# Shaping a nanobody against Endonuclease II

The starting design is a nanobody modelled with all three CDR loops against a helix of its target, Endonuclease II.

Target sequence: MTLEENGFTKIAELFIGDNDRIDRTFAKDPTLKHLIYAFDVDGTVAYIGQTKNLYKRMDSYANGKYWSNTNKSHIEKSEILEDAVRSGLSVSVWIKHCFKIIITTPSGSNVIADLDAEEKRYIEMFDPPLNTKLRSKK

Starting nanobody: ELQLVESGGGLVQAGGSLTVSCAASGFTISSNRMGWSRQAPGKERELVAYINIGGRINYEDTVKGRFTISRDNAKNTLYLQMNSLKPEDTAMYYCARYDISRDLRWYWGQGTQVTVSG

A model of the two together, with the target as the first chain:
Amino acid sequence: MTLEENGFTKIAELFIGDNDRIDRTFAKDPTLKHLIYAFDVDGTVAYIGQTKNLYKRMDSYANGKYWSNTNKSHIEKSEILEDAVRSGLSVSVWIKHCFKIIITTPSGSNVIADLDAEEKRYIEMFDPPLNTKLRSKK
Amino acid sequence: ELQLVESGGGLVQAGGSLTVSCAASGFTISSNRMGWSRQAPGKERELVAYINIGGRINYEDTVKGRFTISRDNAKNTLYLQMNSLKPEDTAMYYCARYDISRDLRWYWGQGTQVTVSG
Repeated sequence: MTLEENGFTKIAELFIGDNDRIDRTFAKDPTLKHLIYAFDVDGTVAYIGQTKNLYKRMDSYANGKYWSNTNKSHIEKSEILEDAVRSGLSVSVWIKHCFKIIITTPSGSNVIADLDAEEKRYIEMFDPPLNTKLRSKK
Repeated sequence: ELQLVESGGGLVQAGGSLTVSCAASGFTISSNRMGWSRQAPGKERELVAYINIGGRINYEDTVKGRFTISRDNAKNTLYLQMNSLKPEDTAMYYCARYDISRDLRWYWGQGTQVTVSG
């Protein structure tokens, strides 16, 4: 079961940039919104996430460890991805656009498919190691 | 064969200091994400300090300012200097290596016991 078989498209590689920080190979693109993203580390689906703005989310993976209010779990993930790049492994970014499905009735509207549902489905499918707590008992 | 061998544990009085060491073989510690974890009786194992390949260091909040992780690349040895020790620091301390190329998980040595009395 591969990312490509599930409709994901590779859009970038991660690398160590001129400032000795992680960077990425894609340009700012306003169409990269409301999507599921995945990190592939040397052929392993390492993490599945969601975002309403991929460029900002990737910026937080590159620079968020230097911000005062970034979640510790996010910092740890970004550091692991950076260490993978520094180890010479191929780290790539894959995306799949997500549609929201809403059923509307006279009594109200219900959301039956969205970013949360799609993220959960792919996490269950790929079981990525970084979607578990890094300080797990295993 | 990869090995992590901890040493330097022992009994120390509250407020005292102790350094634990980890001799690594089969790999170069400077090319790996390394750390120290601990497990107290009846508690979950927790990562207390780690150093990234790029040299960034992180500490668990409860040890920050008291513990210092370092490495000696010439001796291929990892250290944890523990100061201002408290009874709550009593635990088995494990050297840890993150296996980034296979399964993205921490792997531990046999551990060294640190007991803080008083």

Numbering runs sequentially along each chain and follows no antibody scheme. The binder's Arg33 forms a salt bridge with target Asp83, while its Tyr50, Asn52 and Arg56 gather around target Glu79. In CDR3, Tyr98 and Ile100 cover target Ile80, and Leu104 reaches target Ala46, Pro129 and Leu130.

All structures and effects here come from computation, not from experiment. Each candidate mutates the best binder so far, called the incumbent, and is compared with it.

## Candidate 1

Gly54 in CDR2 only grazes target Asp83 and Arg86. What does Gly54→Ala do?

It is predicted to boost binding and is carried forward. Ala54 rests against target Arg86, so the added methyl group probably fills a small gap.

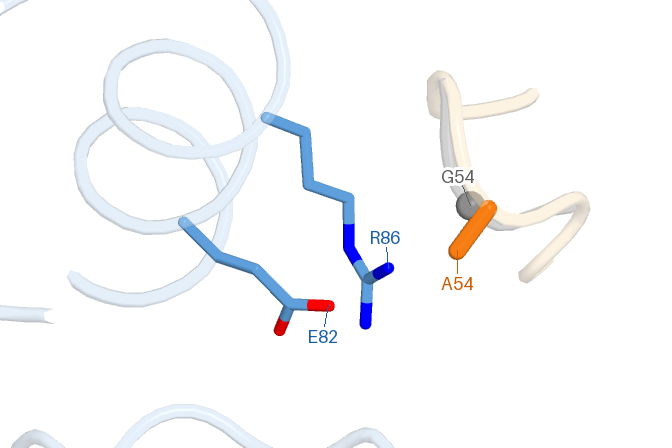
Gly54→Ala beside target Glu82 and Arg86, with the old side chain gray, the new one orange and target residues blue. Here and below, any dashes link polar atoms that lie close in one sampled model; the text follows the consensus of the predictions, so the two can differ.

## Candidate 2

What follows from Arg33→His in CDR1, where arginine lies against target Ile80 and pairs with Asp83?

Predicted affinity is lower. His33 keeps no lasting contact, and the nanobody shifts. Histidine, shorter and mostly neutral, probably cannot replace the salt bridge.

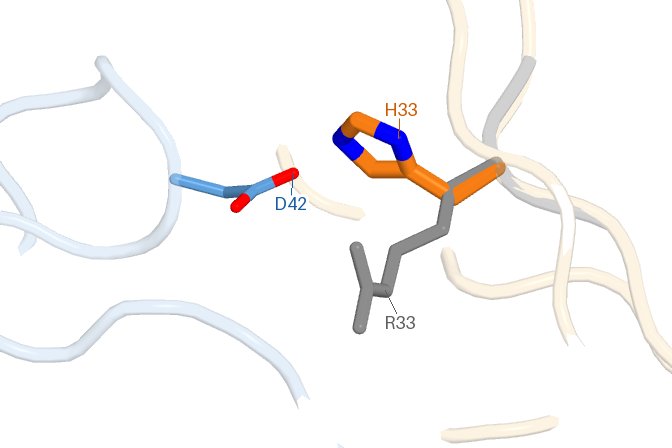
Arg33→His near target Asp42, with the old binder overlaid on the new pose.

## Candidate 3

Binder Ala54 touches target Arg86, and binder Ile100 touches target Ile80, Asp83 and Ala84. How does Ala54→Glu/Ile100→Leu fare?

This is expected to be a weaker binder. It docks differently, with Glu54 lacking a stable partner and Leu100 against target Val41. Neither mutation can be blamed separately.

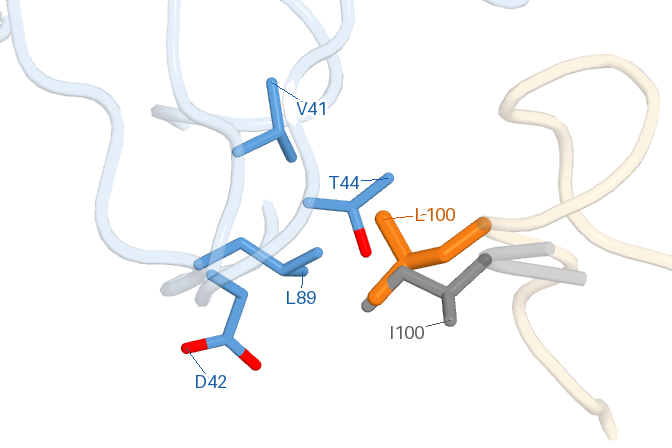
Ile100→Leu with target Val41, Asp42, Thr44 and Leu89, the old binder overlaid on the new pose.

## Candidate 4

Trp106 in CDR3 just brushes target Glu76 and Leu134. What happens with Trp106→Asp?

Predicted binding is far weaker, and the nanobody cannot be placed reliably. Such light contacts do not explain the loss. Tryptophan may support the loop's shape, or aspartate may be repelled by target Glu76.

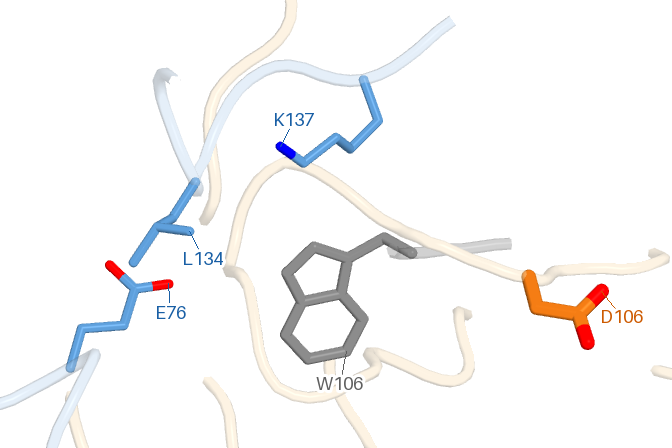
Trp106→Asp overlaid on the incumbent's pose, near target Glu76, Leu134 and Lys137.

## Candidate 5

Arg56 in CDR2 pairs with target Glu79 and leans on target Lys65, hydrogen-bonding to its backbone. What is the effect of Arg56→Glu?

The mutation is predicted to diminish binding greatly. The nanobody adopts another pose, in which Glu56 has no consistent contact. Reversing the charge likely turns attraction to the acidic helix into repulsion.

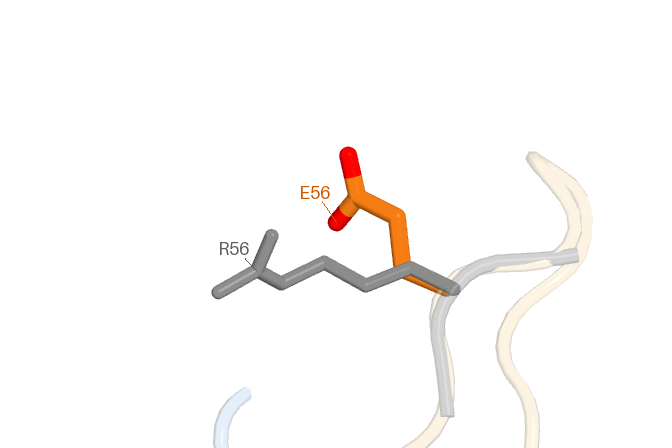
Arg56→Glu with the old binder overlaid on the new pose and no target residue near enough to draw.

## Candidate 6

How does Ala54→Gln compare with the alanine that rests on target Arg86?

Its predicted affinity is lower. The docking changes, and Gln54 holds on to nothing steadily. Since glutamine is uncharged, size is a plausible cause.

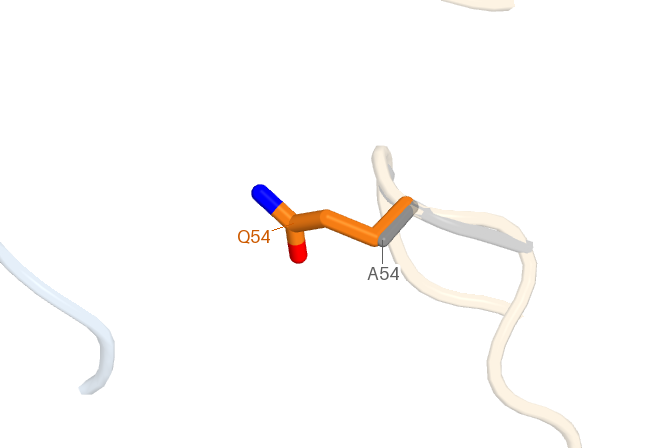
Ala54→Gln with the old binder overlaid on the new pose and no target residue within drawing range.

## Candidate 7

What comes of Ala54→Asp/Tyr98→Ile, which replaces side chains touching target Arg86 and Ile80, respectively?

A much weaker binder is expected, and no dependable pose emerges. An added acid near target Glu82 and Asp83 could be responsible, as could the loss of the aromatic ring over Ile80.

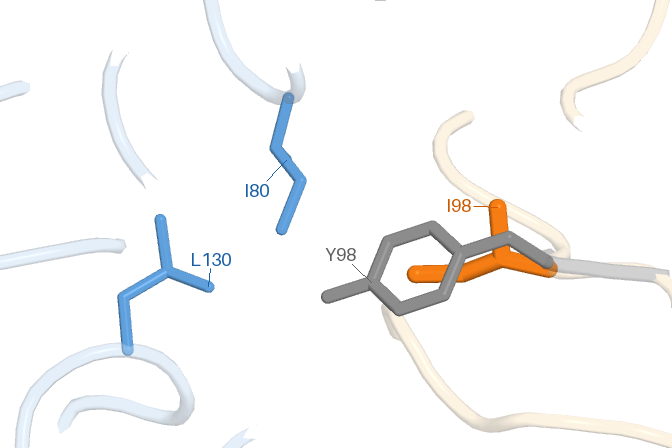
Tyr98→Ile overlaid on the incumbent's pose, with target Ile80 and Leu130.

## Candidate 8

In the incumbent, Asn52 of CDR2 makes only glancing contact with target Glu79 and Asp83. What does Asn52→Ser change?

Predicted binding is stronger, and this candidate becomes the incumbent. Ser52 merely skims target Asp83, so the contacts offer no clear reason. A smaller side chain may let its neighbours settle more comfortably.

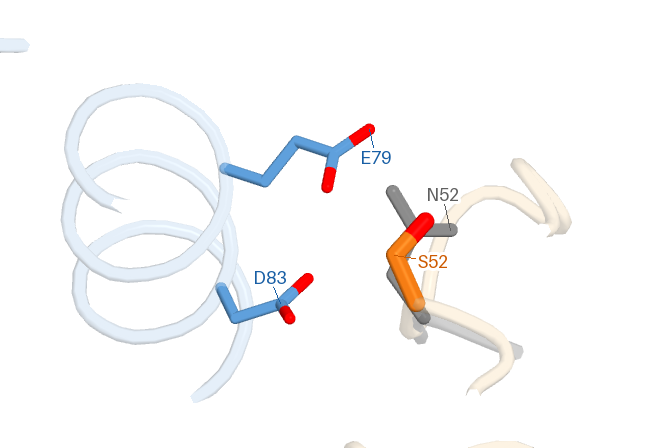
Asn52→Ser beside target Glu79 and Asp83.

## Candidate 9

Binder Ala54 still sits against target Arg86. Where does Ala54→Arg lead?

It is predicted to diminish binding. Arg54 forms salt bridges with target Asp20 and Glu82 but approaches the positive Arg86. The pose shifts, and binder Ile53 loses its backbone hydrogen bond to target Asp83 and its contact with Arg86. These costs apparently outweigh the new ion pairs.

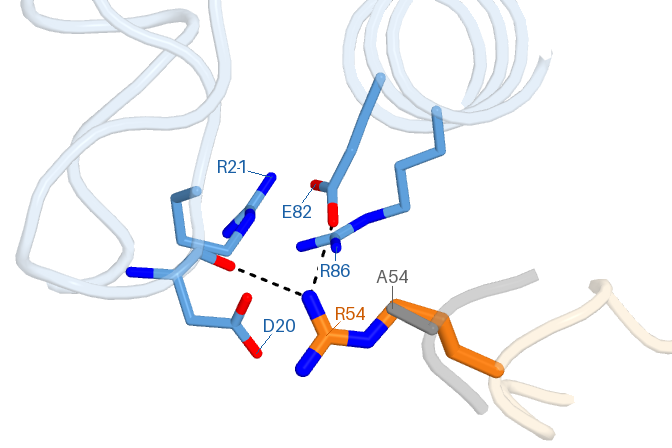
Ala54→Arg among target Asp20, Arg21, Glu82 and Arg86.

## Candidate 10

Tyr50 in CDR2 lies against target Glu79 and hydrogen-bonds to it, while binder Ala54 meets target Arg86. What about Tyr50→His/Ala54→Trp?

Predicted affinity is far lower, with no trustworthy placement of the nanobody. Tryptophan may be too bulky, and histidine may fall short of target Glu79, but the two effects cannot be separated.

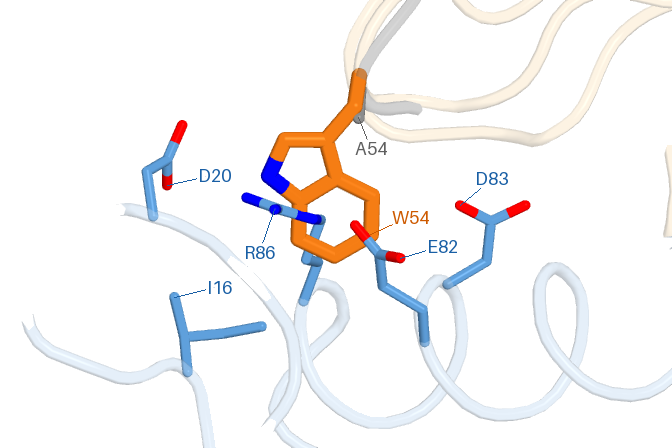
Ala54→Trp overlaid on the incumbent's pose, with target Ile16, Asp20, Glu82, Asp83 and Arg86.

## Candidate 11

Binder Ser52 hardly reaches target Asp83. How does the design respond to Ser52→Ile?

It is expected to be a weaker binder. Ile52 contacts target Glu79, but binder Arg33 loses a salt bridge to that residue and its close fit against target Asp83. A branched, nonpolar group probably crowds this charged cluster.

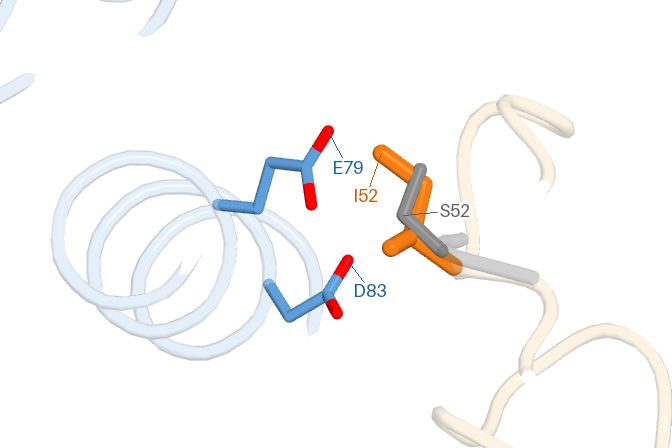
Ser52→Ile next to target Glu79 and Asp83.

## Candidate 12

What results when Ala54→Asn puts an amide where a methyl group meets target Arg86?

Predicted binding is weaker. Asn54 keeps that contact and adds a hydrogen bond to target Glu82, while binder Ile100 gains contact with target Ile80. The contacts do not account for the result, though stripping water from the amide may cost more than its bond returns.

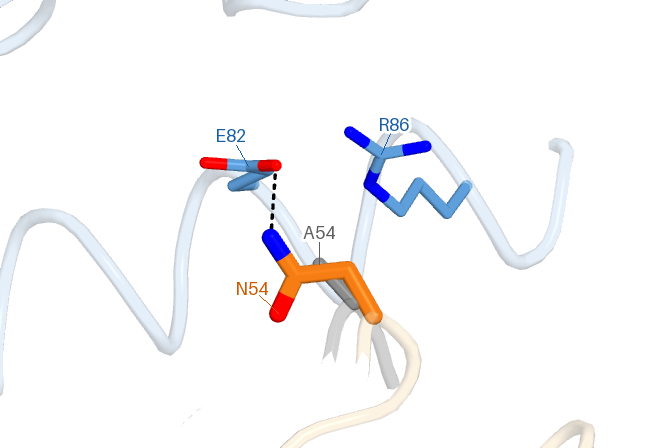
Ala54→Asn with target Glu82 and Arg86.

## Candidate 13

In CDR3, Ile100 now touches target Asp83, Ala84 and Leu89, while its neighbour Ser101 only brushes that leucine. What does Ile100→Leu/Ser101→Arg do?

Predicted affinity is higher, and both mutations are carried forward. Leu100 stays on target Asp83 and Ala84, while Arg101 lies along target Leu89 and hydrogen-bonds to the backbone of Ser87. Binder Arg56 also moves, trading its salt bridge to target Glu79 and contact with Lys65 for contacts with Asp20 and Arg21. The longer reach of Arg101 may secure the end of the helix, but neither mutation is tested alone.

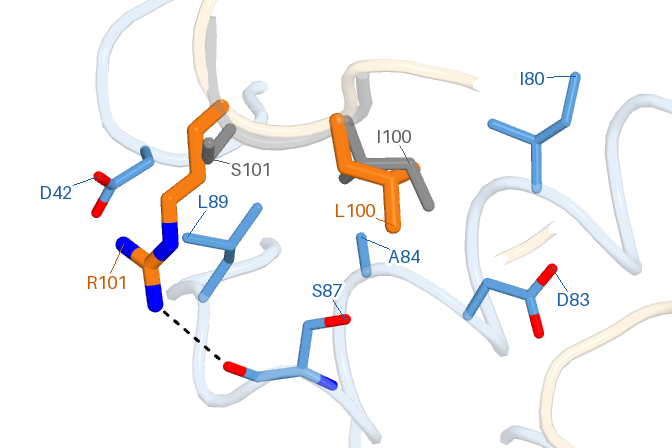
Ile100→Leu/Ser101→Arg with target Asp42, Ile80, Asp83, Ala84, Ser87 and Leu89.

## Candidate 14

Tyr107 in CDR3 has no persistent contact with the target. How does Tyr107→Asp fare?

Predicted binding is essentially unchanged, and the incumbent stays. Asp107 likewise finds no partner, although binder Arg105 gains contact with target Pro129. Position 107 probably lies outside the working interface.

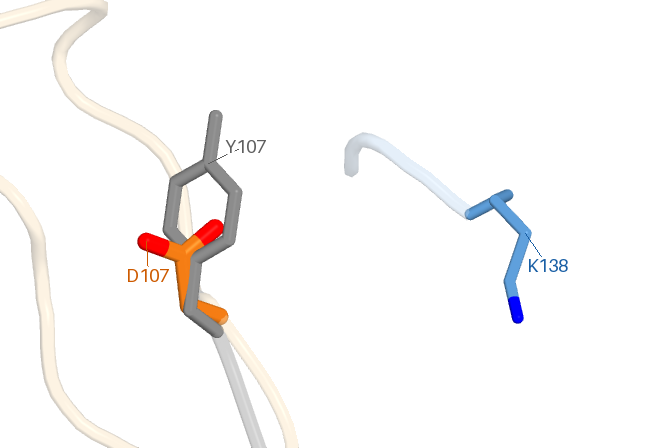
Tyr107→Asp near target Lys138.

## Candidate 15

Ile53 in CDR2 nestles against target Asp83 and Arg86, and its backbone hydrogen-bonds to Asp83. What follows from Ile53→Glu?

The mutation is predicted to diminish binding sharply. Glu53 brings its negative charge close to target Asp83, the backbone bond disappears, and binder Ala54 loses contact with target Arg86. Repulsion between the two acids is the likely cause.

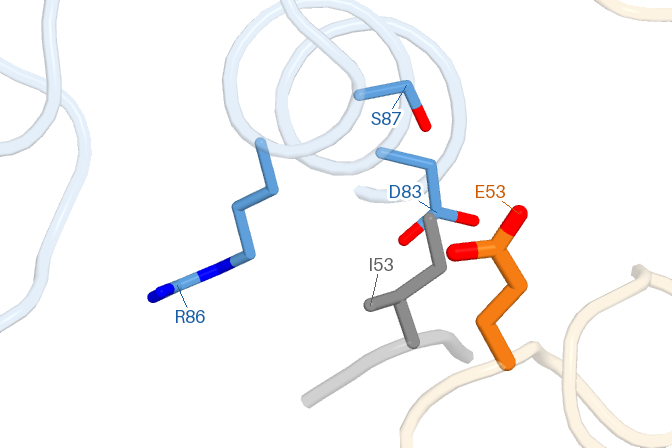
Ile53→Glu beside target Asp83, Arg86 and Ser87.

## Candidate 16

Binder Arg33 touches target Ile80 and forms a salt bridge with Asp83, while binder Ile53 rests on target Asp83 and Arg86. What is the effect of Arg33→Pro/Ile53→Leu?

This is expected to be a far weaker binder. Both new residues touch target Asp83, and Leu53 retains the backbone hydrogen bond, but the salt bridge and their contacts with target Ile80 and Arg86 are gone. Binder Tyr50 also loses its hydrogen bond to target Glu79. Removing arginine plausibly contributes, as in candidate 2, though leucine's share is unknown.

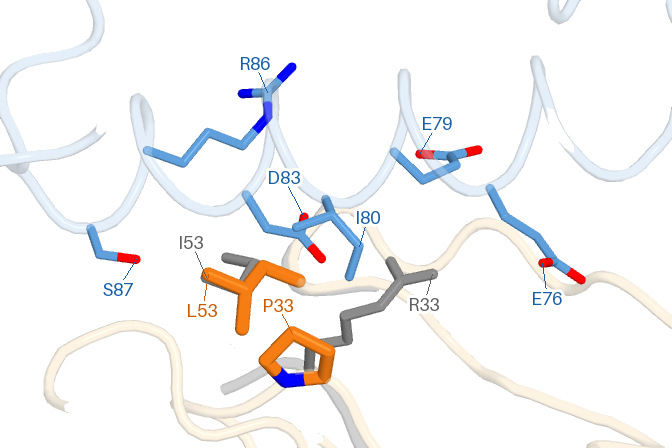
Arg33→Pro/Ile53→Leu with target Glu76, Glu79, Ile80, Asp83, Arg86 and Ser87.

## Which design comes out on top?

Candidate 13 does, carrying Asn52→Ser/Gly54→Ala/Ile100→Leu/Ser101→Arg. Its predicted binding is far stronger than the starting design's, and its interface is modelled with confidence.

Final sequence: ELQLVESGGGLVQAGGSLTVSCAASGFTISSNRMGWSRQAPGKERELVAYISIAGRINYEDTVKGRFTISRDNAKNTLYLQMNSLKPEDTAMYYCARYDLRRDLRWYWGQGTQVTVSG

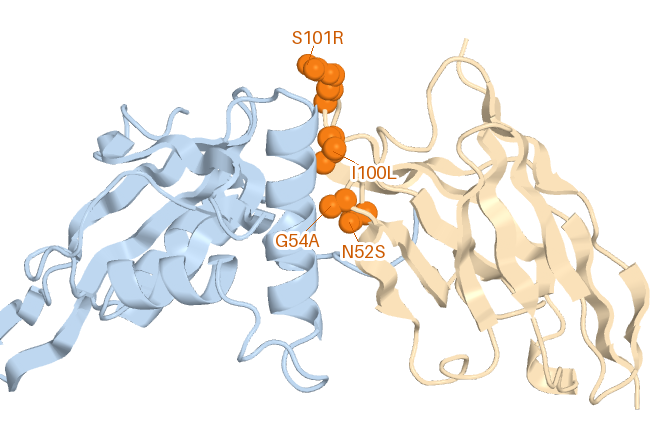
The final complex, with the target pale blue, the binder pale orange and side chains that differ from the start as orange spheres.

## What does this target want from a binder?

The predictions favor positive charges and hydrogen-bond donors facing the acidic helix: binder Arg33 on target Asp83, Arg56 on target Glu82, and Tyr50 on target Glu79. In CDR2 they also favor a small serine at 52, a nonpolar isoleucine at 53 with its backbone bond intact, and just a methyl group at 54 against target Arg86.

In the preferred CDR3, Tyr98, Leu100 and Leu104 cover nonpolar target residues, including Ile80, Ala84 and Pro129, while Arg101 reaches the end of the helix. Binder Trp106 appears worth keeping despite its sparse contacts, whereas position 107 tolerates aspartate.

The predictions disfavor acids at binder positions 53, 56 and 106, loss of arginine at 33, isoleucine's bulk at 52, and the larger side chains tried at 54, even those that add hydrogen bonds or salt bridges.